Client: One residue stands out on this target: an exposed tryptophan near the chain's end, beside a strand edge a binder could pair with. The target is a Peptidase S26 domain-containing protein from Pseudomonadota, and the binder is a 67-residue minibinder. Here are the two sequences.
Target sequence: MDSIVLARLPADAAALAAQRGYLPAHIPLLKRVGAVASQHVCIIAGQVRIDGVPMAVALSADRLGRPLPSWAHCRLLLEDELFLLSATNPASFDSRYFGPVSASVVIGVARPVWHGAQP
Starting binder sequence: MSLKELRNFIKENDATLYVVELPDSFIFTASSDKDDFDSGFSYIIEVVKSKEKAKELEEFLKYLKSN

This is the structural model for those sequences.
């Protein structure tokens, strides 16, 4: 699964993000779905593996040195779970920090139209 | 927001633009994916209810990418 979704953060993650200035309150995230139900997600010592494949790392602190939450589990995702992961951005605030999210928080599937990078 | 303002916003912020299709609307949103923990937020630019207007906006945004 590599869809991009527009999703609301879980309440605790949303509060933390707003408190720290990562994301204003009530603003949804655009994130890639890294894993879905029945896939295995494992985070040990900050290394994120999906179905045994190393995909990303989780940082211990943000740019200001503030501790980040950690979701240090290894398990199959439940039927309604999504694991949001930007594998290309180590600073992405996503499921590597706040764990899988319920599919019910997904507003919709996003497709890219244009990116702002210009030569 | 006017389309010219949208064009400038996208270019000034190096934003990636997305469209989310819902049963009765289209959400145009932008995200700036920078190298800190404020990356990945979405910024709702426009909610469009007409499929024809949504297609026009999308083609305009693609044109902006080319120019």
């Amino acid at each position: 699964m590599d869809s991009i979704v527009l999703a609301r953060l879980p309440a605790d993650a949303a509060a933390l993000a707003a408190q720290r200035g990562y994301l204003p309150a009530h603003i949804p995230l655009l994130k890639r779905v890294g894993a879905v139900a029945s896939q295995h997600v494992c985070i040990i010592a900050g290394q994120v593996r999906i179905d045994g494949v190393p995909m990303a790392v989780a940082l211990s602190a943000d740019r200001l040195g503030r501790p980040l939450p950690s979701w240090a589990h290894c398990r199959l995702l439940l039927e309604d779970e999504l694991f949001l992961l930007s594998a290309t951005n180590p600073a992405s605030f996503d499921s590597r920090y706040f764990g899988p999210v319920s599919a019910s928080v997904v507003i919709g599937v996003a497709r890219p139209v244009w990116h702002g990078a210009q030569p | 927001m006017s389309l010219k303002e949208l064009r400038n916003f996208i270019k000034e912020n190096d934003a990636t633009l997305y469209v989310v299709e819902l049963p009765d609307s289209f959400i145009f949103t932008a995200s700036s994916d920078k190298d800190d923990f404020d990356s990945g937020f979405s910024y709702i630019i426009e909610v469009v209810k007409s499929k024809e207007k949504a297609k026009e906006l999308e083609e305009f945004l693609k044109y902006l990418k080319s120019n």
How does the starting binder meet that tryptophan?

Consultant: The tryptophan is the target's W114. In the starting model, the binder's I10, L17 and K65 all rest against it. The binder's first strand, residues 16 to 22, runs along target residues 107 to 115, with Y18 and V20 facing nonpolar side chains. On the far side, the binder's F37 sits in a pocket lined by the target's Y22, L68, F93 and Y97. All of this, structures and binding outcomes alike, is computed, and only experiments could confirm it.

Client: Let's take the designs in order, each judged against the parent sequence, meaning the best so far. The first substitution is S42V, on the binder's third strand. Is it predicted to bind worse than the parent sequence?

Consultant: No, the two are predicted to be comparable, so the parent sequence stays. The binder's S42 hydrogen-bonds to the backbone of the target's P28 and touches L30. V42 gives up that bond and lies against the target's L29 and L30 instead. A polar contact has probably been exchanged for a nonpolar one of similar worth.

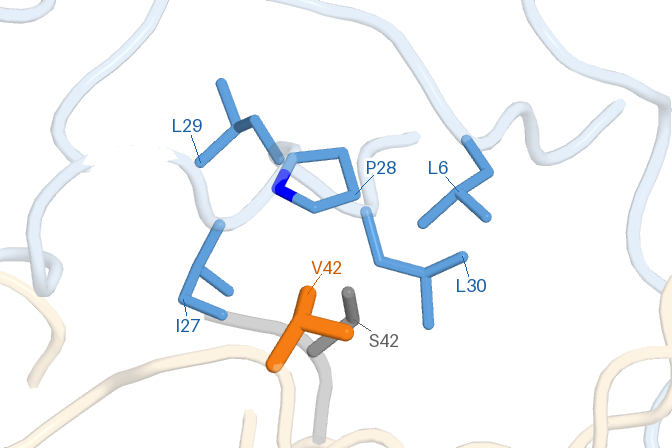
S42V in close-up, with the old side chain in gray, the new one in orange and the target's L6, I27, P28, L29 and L30 in blue. The close-ups each come from a single predicted structure, whose polar contacts are dashed; only those that persist from model to model count as bonds in the text.

Client: Next is D35G, in the binder's long loop. Describe its predicted effect on binding.

Consultant: None. The parent sequence is kept. The binder's D35 only grazes the target's R63, N89 and A91, and G35 still brushes the last two. Since the aspartate makes no firm contact here, there is probably little to lose by removing its side chain.

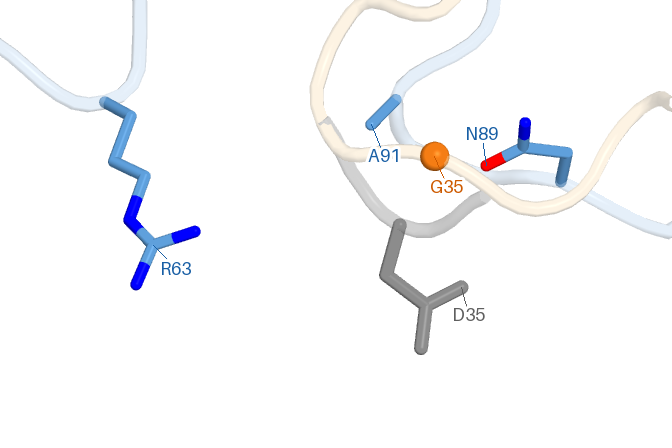
D35G in close-up, with the target's R63, N89 and A91.

Client: Now Y18F, on the binder's first strand. Statement: this substitution would impair predicted recognition of the target. True?

Consultant: Not true; predicted recognition holds steady, and the parent sequence is unchanged. Y18 lies against the target's I4, L30, A110, R111 and P112, and F18 touches the same five. The two side chains differ only by a hydroxyl, which has no hydrogen bond in this parent, so the aromatic ring probably does most of the work.

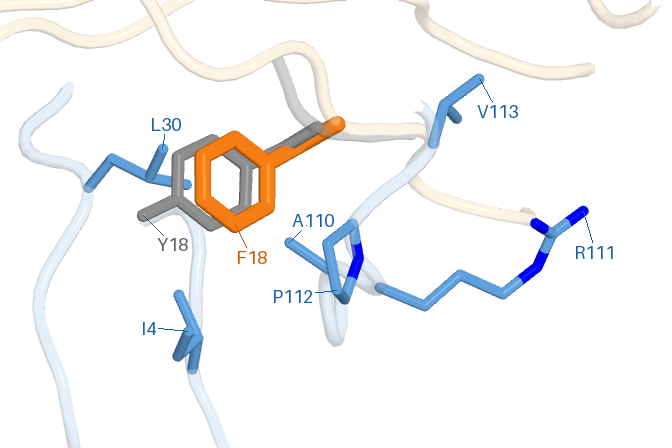
Y18F in close-up, with the target's I4, L30, A110, R111, P112 and V113.

Client: Back in the loop, the substitution is D35N. What happens to predicted binding?

Consultant: It stays put, and so does the parent sequence. D35's light touches on the target's R63, N89 and A91 disappear, and N35 makes no steady contact of its own. Nearby, the binder's S39 gains a backbone hydrogen bond to the target's K31. As with D35G, the aspartate's charge seems to matter little in this parent.

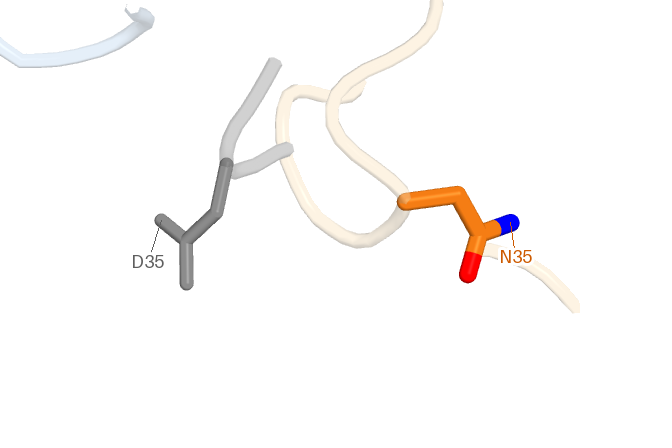
D35N in close-up, with the old binder laid onto the new pose and no target residue close enough to be drawn.

Client: The next design changes a residue beside the tryptophan: L17A. Is this binder predicted to be a worse binder than the parent sequence?

Consultant: No, it is predicted to bind far better, and it becomes the new parent sequence. L17 pairs through its backbone with the target's V113 and W114 and rests on both side chains. A17 keeps the pairing with V113 and still touches both residues. The contact list is no longer than before, so it doesn't explain the size of the gain; perhaps a small side chain simply fits better beside the bulky W114.

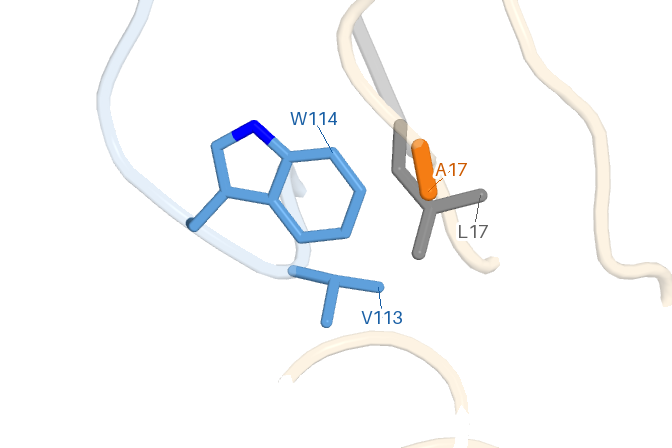
L17A in close-up, with the target's V113 and W114.

Client: With A17 in place, the substitution is E58D, on the binder's second helix. Is the binder predicted to bind more or less avidly?

Consultant: Less avidly, by prediction, so E58 stays. It forms a salt bridge with the target's R111 and lies against V113. D58 has the same charge but a shorter side chain, and it makes no steady contact, probably because it falls short. The binder's A17 and K62 also lose their hold on V113. New hydrogen bonds from the binder's D14, A15 and T16 don't appear to make up for this.

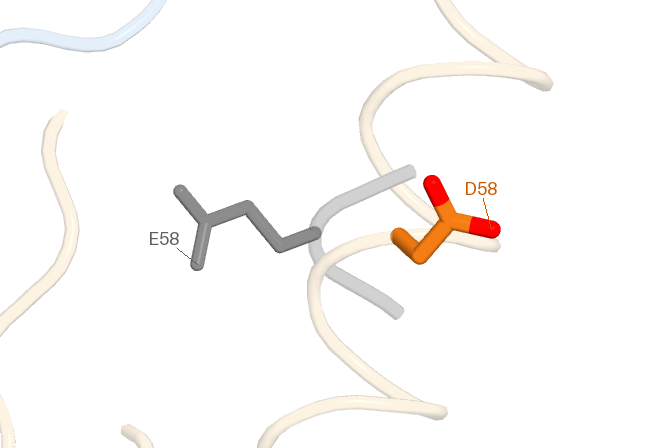
E58D in close-up, with the old binder laid onto the new pose and no target residue close enough to be drawn.

Client: The opposite change in length comes next, in the loop: D36E. Is it predicted to be worse at binding than the parent sequence?

Consultant: No, they are predicted to be comparable, and the parent sequence remains. D36 merely skims the target's N89 and A91. The longer E36 reaches the target's R63 and forms a salt bridge with it. That looks like a gain on paper, yet the prediction doesn't move; a salt bridge at an exposed loop may add little.

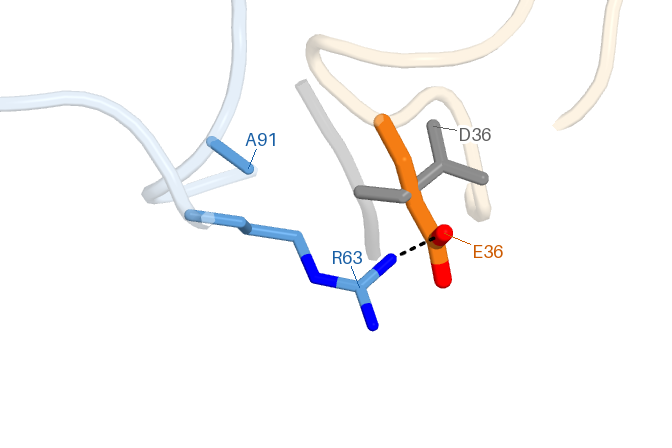
D36E in close-up, with the target's R63 and A91.

Client: Now A17S, at the position that was leucine at the start. A verdict on the predicted effect on binding?

Consultant: Decline. A17 is retained. S17 keeps the backbone pairing with the target's V113 and still touches that residue, but it loses W114. The binder's I10 and K65 come away from W114 too. Serine is nearly as small as alanine, so the likelier problem is its polar hydroxyl against a nonpolar surface.

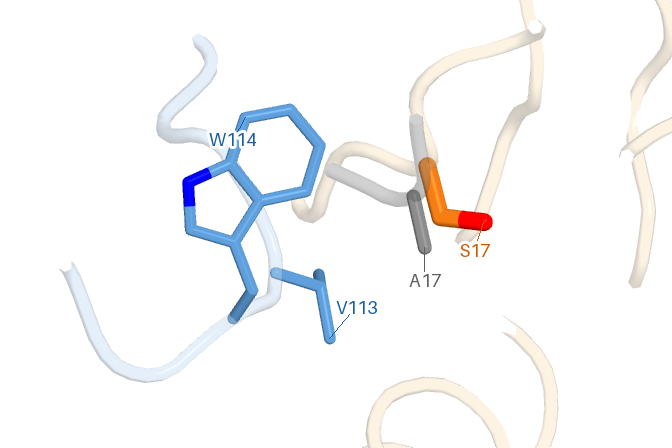
A17S in close-up, with the target's V113 and W114.

Client: Position 18 returns with Y18Q. Statement: it would impair predicted recognition of the target. True?

Consultant: True, predicted recognition would be badly impaired, and Y18 stays. The tyrosine covers the target's I4, L30, A110, R111 and P112. With Q18, the model can't settle on a way for the binder to dock, so there are no new contacts to compare. Glutamine is polar and has no ring, which probably suits this largely nonpolar patch poorly.

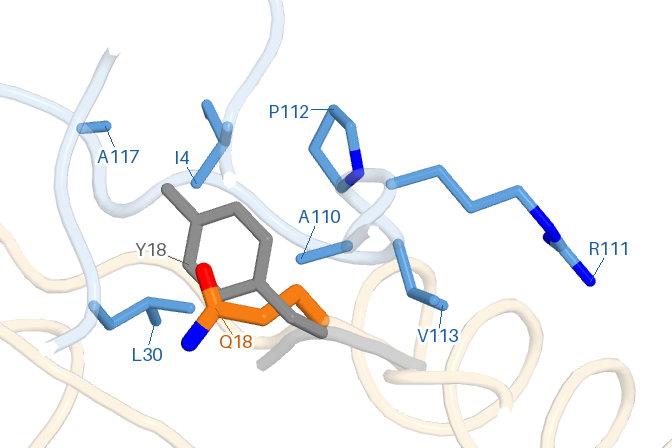
Y18Q in close-up, with the target's I4, L30, A110, R111, P112, V113 and A117.

Client: Two residues along the same strand, the substitution is V20H. What happens to predicted binding?

Consultant: It drops sharply, so V20 is kept. The valine nestles among the target's L6, G108, V109 and A110. With H20, the predicted binding pose is again unreliable. Histidine is larger and more polar than valine, a likely mismatch for such a nonpolar spot.

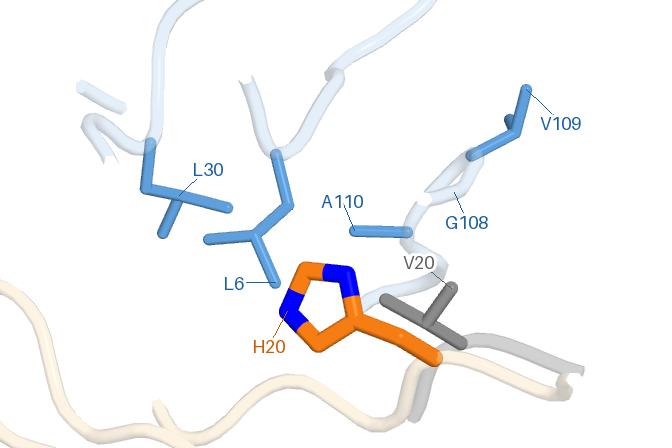
V20H in close-up, with the target's L6, L30, G108, V109 and A110.

Client: Position 18 once more, now as Y18N. Is this binder predicted to be worse than the parent sequence?

Consultant: Yes, it is predicted to bind far worse, and Y18 remains. The same five target residues lose their aromatic partner, and once more no dependable pose emerges. Asparagine is smaller than glutamine and just as ringless. Among the changes at this position, only phenylalanine, which keeps the ring, holds its ground.

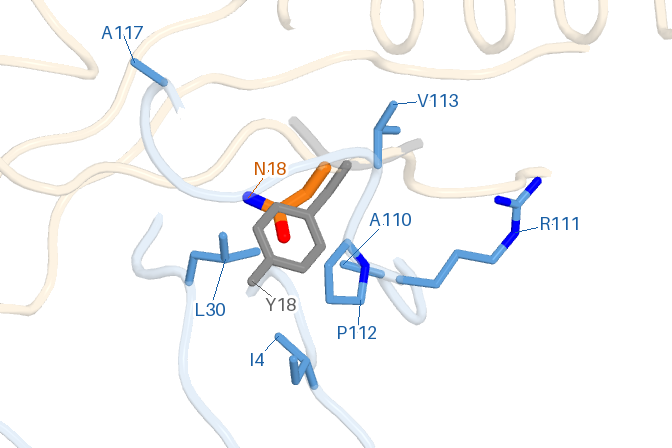
Y18N in close-up, with the target's I4, L30, A110, R111, P112, V113 and A117.

Client: In the loop again, D35Q. Is the binder predicted to bind more or less avidly?

Consultant: Apparently neither; predicted binding looks unchanged, and the parent sequence carries on. In this parent D35 leans on the target's P90, whereas Q35 just grazes A91. Elsewhere, the binder's Y18 gains a hydrogen bond to the backbone of the target's A117, and T29 meets L6. Glycine, asparagine and glutamine have now all been tolerated here, which fits a position with only loose contacts.

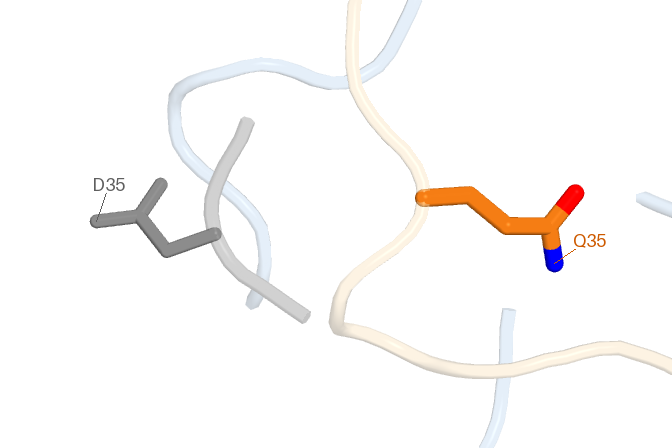
D35Q in close-up, with the old binder laid onto the new pose and no target residue close enough to be drawn.

Client: Further along the loop, the substitution is G40E. Is it predicted to be worse at binding than the parent sequence?

Consultant: No, it is predicted to be better, and E40 joins A17 in the new parent sequence. G40 has only faint contact with the target's L29, L30 and K31. E40 pairs through its backbone with the target's G21 and rests against P24. The binder's Y18 also gains a hydrogen bond to the backbone of A117. The added side chain probably helps by covering more of the target.

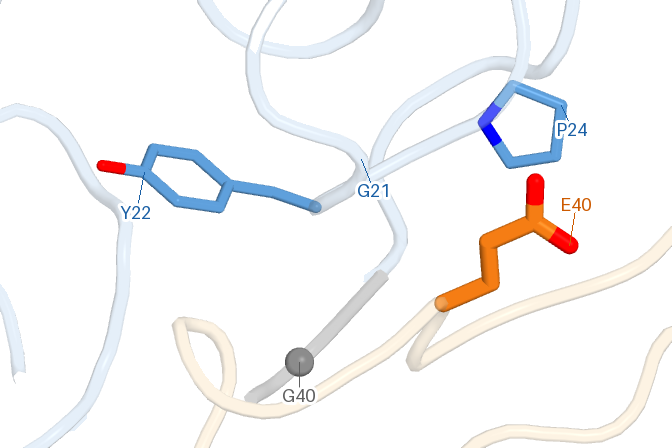
G40E in close-up, with the old binder laid onto the new pose and the target's G21, Y22 and P24.

Client: In that parent, V19L changes the strand residue between Y18 and V20. A verdict on its predicted effect?

Consultant: Decline, and a large one, so V19 stays. V19 pairs through its backbone with the target's R111 and also lies against it. L19 keeps the pairing but loses the side-chain contact. Y18's hydrogen bond to A117 goes as well, despite new contacts from the binder's I45 and L61. Leucine is just as nonpolar, so its extra bulk may be what fits badly.

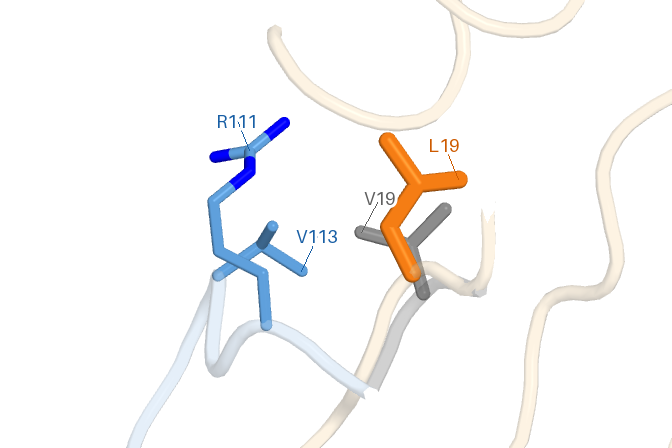
V19L in close-up, with the target's R111 and V113.

Client: Next is F37Y, in the pocket. Statement: it would impair predicted recognition of the target. True?

Consultant: True, and severely, by prediction; F37 is kept. The phenylalanine touches the target's Y22, D62, L68, A91, S92, F93 and Y97. Y37 loses L68, S92 and Y97, though it gains L59, R63 and a backbone pairing with A91. The binder's D35 also loses its salt bridge with R63. The added hydroxyl probably sits poorly in a pocket that suits a plain ring.

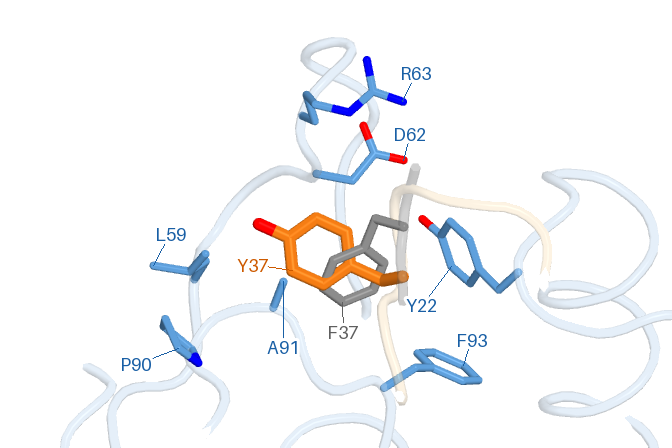
F37Y in close-up, with the target's Y22, L59, D62, R63, P90, A91 and F93.

Client: On the binder's first helix, the substitution is I10L. What happens to predicted binding?

Consultant: It falls steeply, and I10 remains. Both residues rest against the target's W114, and they match in size and polarity. The losses lie elsewhere: A17's contact with V113, and Y18's with P119 and the backbone of A117. These contacts don't really explain so large a drop.

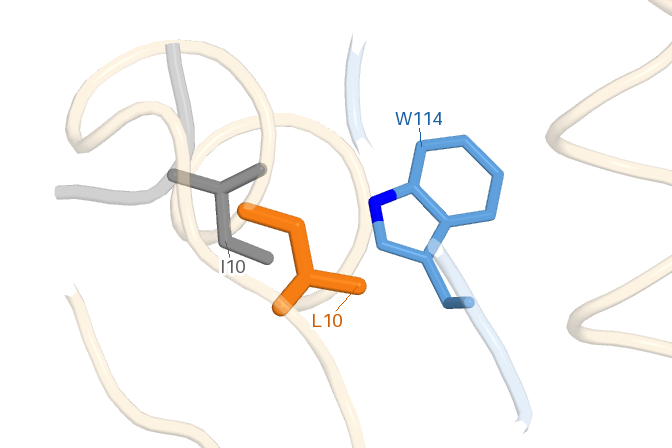
I10L in close-up, with the target's W114.

Client: Now S39D, in the loop. Is this binder predicted to be worse than the parent sequence?

Consultant: Yes, far worse by prediction, so S39 stays. S39 only skims the target's G21 and Y22, and D39 does little more than brush Y22. Around it the salt bridges reshuffle: D35 lets go of the target's R63, while D36 swaps K31 for R63. The binder's loop is already rich in acids, so one more negative charge may disturb how they share those two partners.

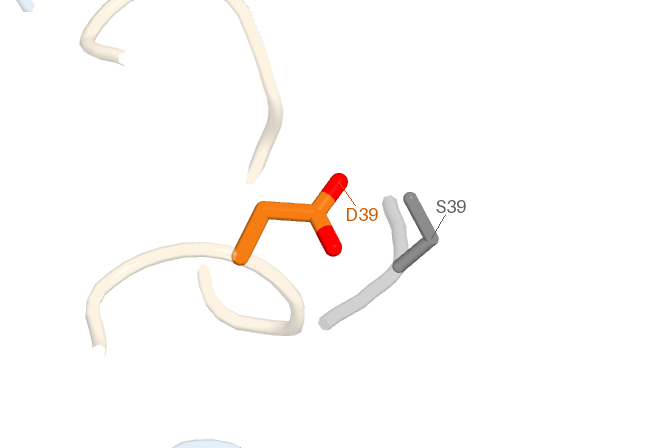
S39D in close-up, with the old binder laid onto the new pose and no target residue close enough to be drawn.

Client: S42V comes back, this time alongside A17 and E40. Is the binder predicted to bind more or less avidly?

Consultant: Far less avidly, by prediction, and S42 is retained. In this parent S42 makes only light contact with the target's L23, P24, I27 and L30, while V42 settles on L30. Meanwhile E40 loses P24, and Y18 loses its bond to A117. The same substitution was neutral in the starting binder, so its effect depends on the surrounding sequence. The contacts don't show why the drop is so large.

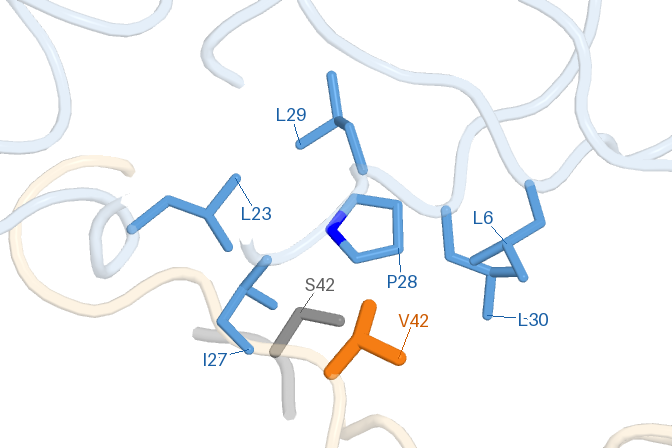
S42V in close-up, with the target's L6, L23, I27, P28, L29 and L30.

Client: Which sequence comes out on top?

Consultant: The one carrying L17A and G40E, predicted to bind far better than the starting binder.
Final binder sequence: MSLKELRNFIKENDATAYVVELPDSFIFTASSDKDDFDSEFSYIIEVVKSKEKAKELEEFLKYLKSN

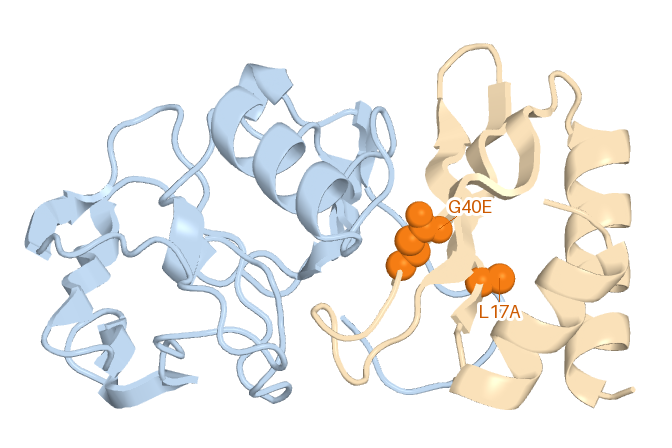
The whole final complex, with the target in pale blue, the binder in pale orange and the side chains that differ from the start as orange spheres.

Client: So what does this target want from a binder?

Consultant: The predictions favor a nonpolar first strand along the target's edge. Position 18 needs an aromatic ring over I4, L30 and P112; phenylalanine matched tyrosine in the starting binder, but wasn't tried once Y18 bonded to A117. Valine is favored at 19 and 20, over leucine and histidine respectively. Beside W114, position 17 should be small and nonpolar: alanine beats both leucine and serine. Isoleucine is favored over leucine at 10, for reasons that remain unclear.

In the pocket, position 37 calls for phenylalanine, without tyrosine's hydroxyl. On the second helix, position 58 needs glutamate's length as well as its charge to reach R111. Glutamate is favored over glycine at 40.

Positions 35 and 36 look forgiving, but they were only varied before E40 arrived, and both aspartates form salt bridges in the final model. What to avoid is polar replacements at 17, 18 and 20, an extra acid at 39, and the assumption that a neutral change stays neutral, as S42V shows.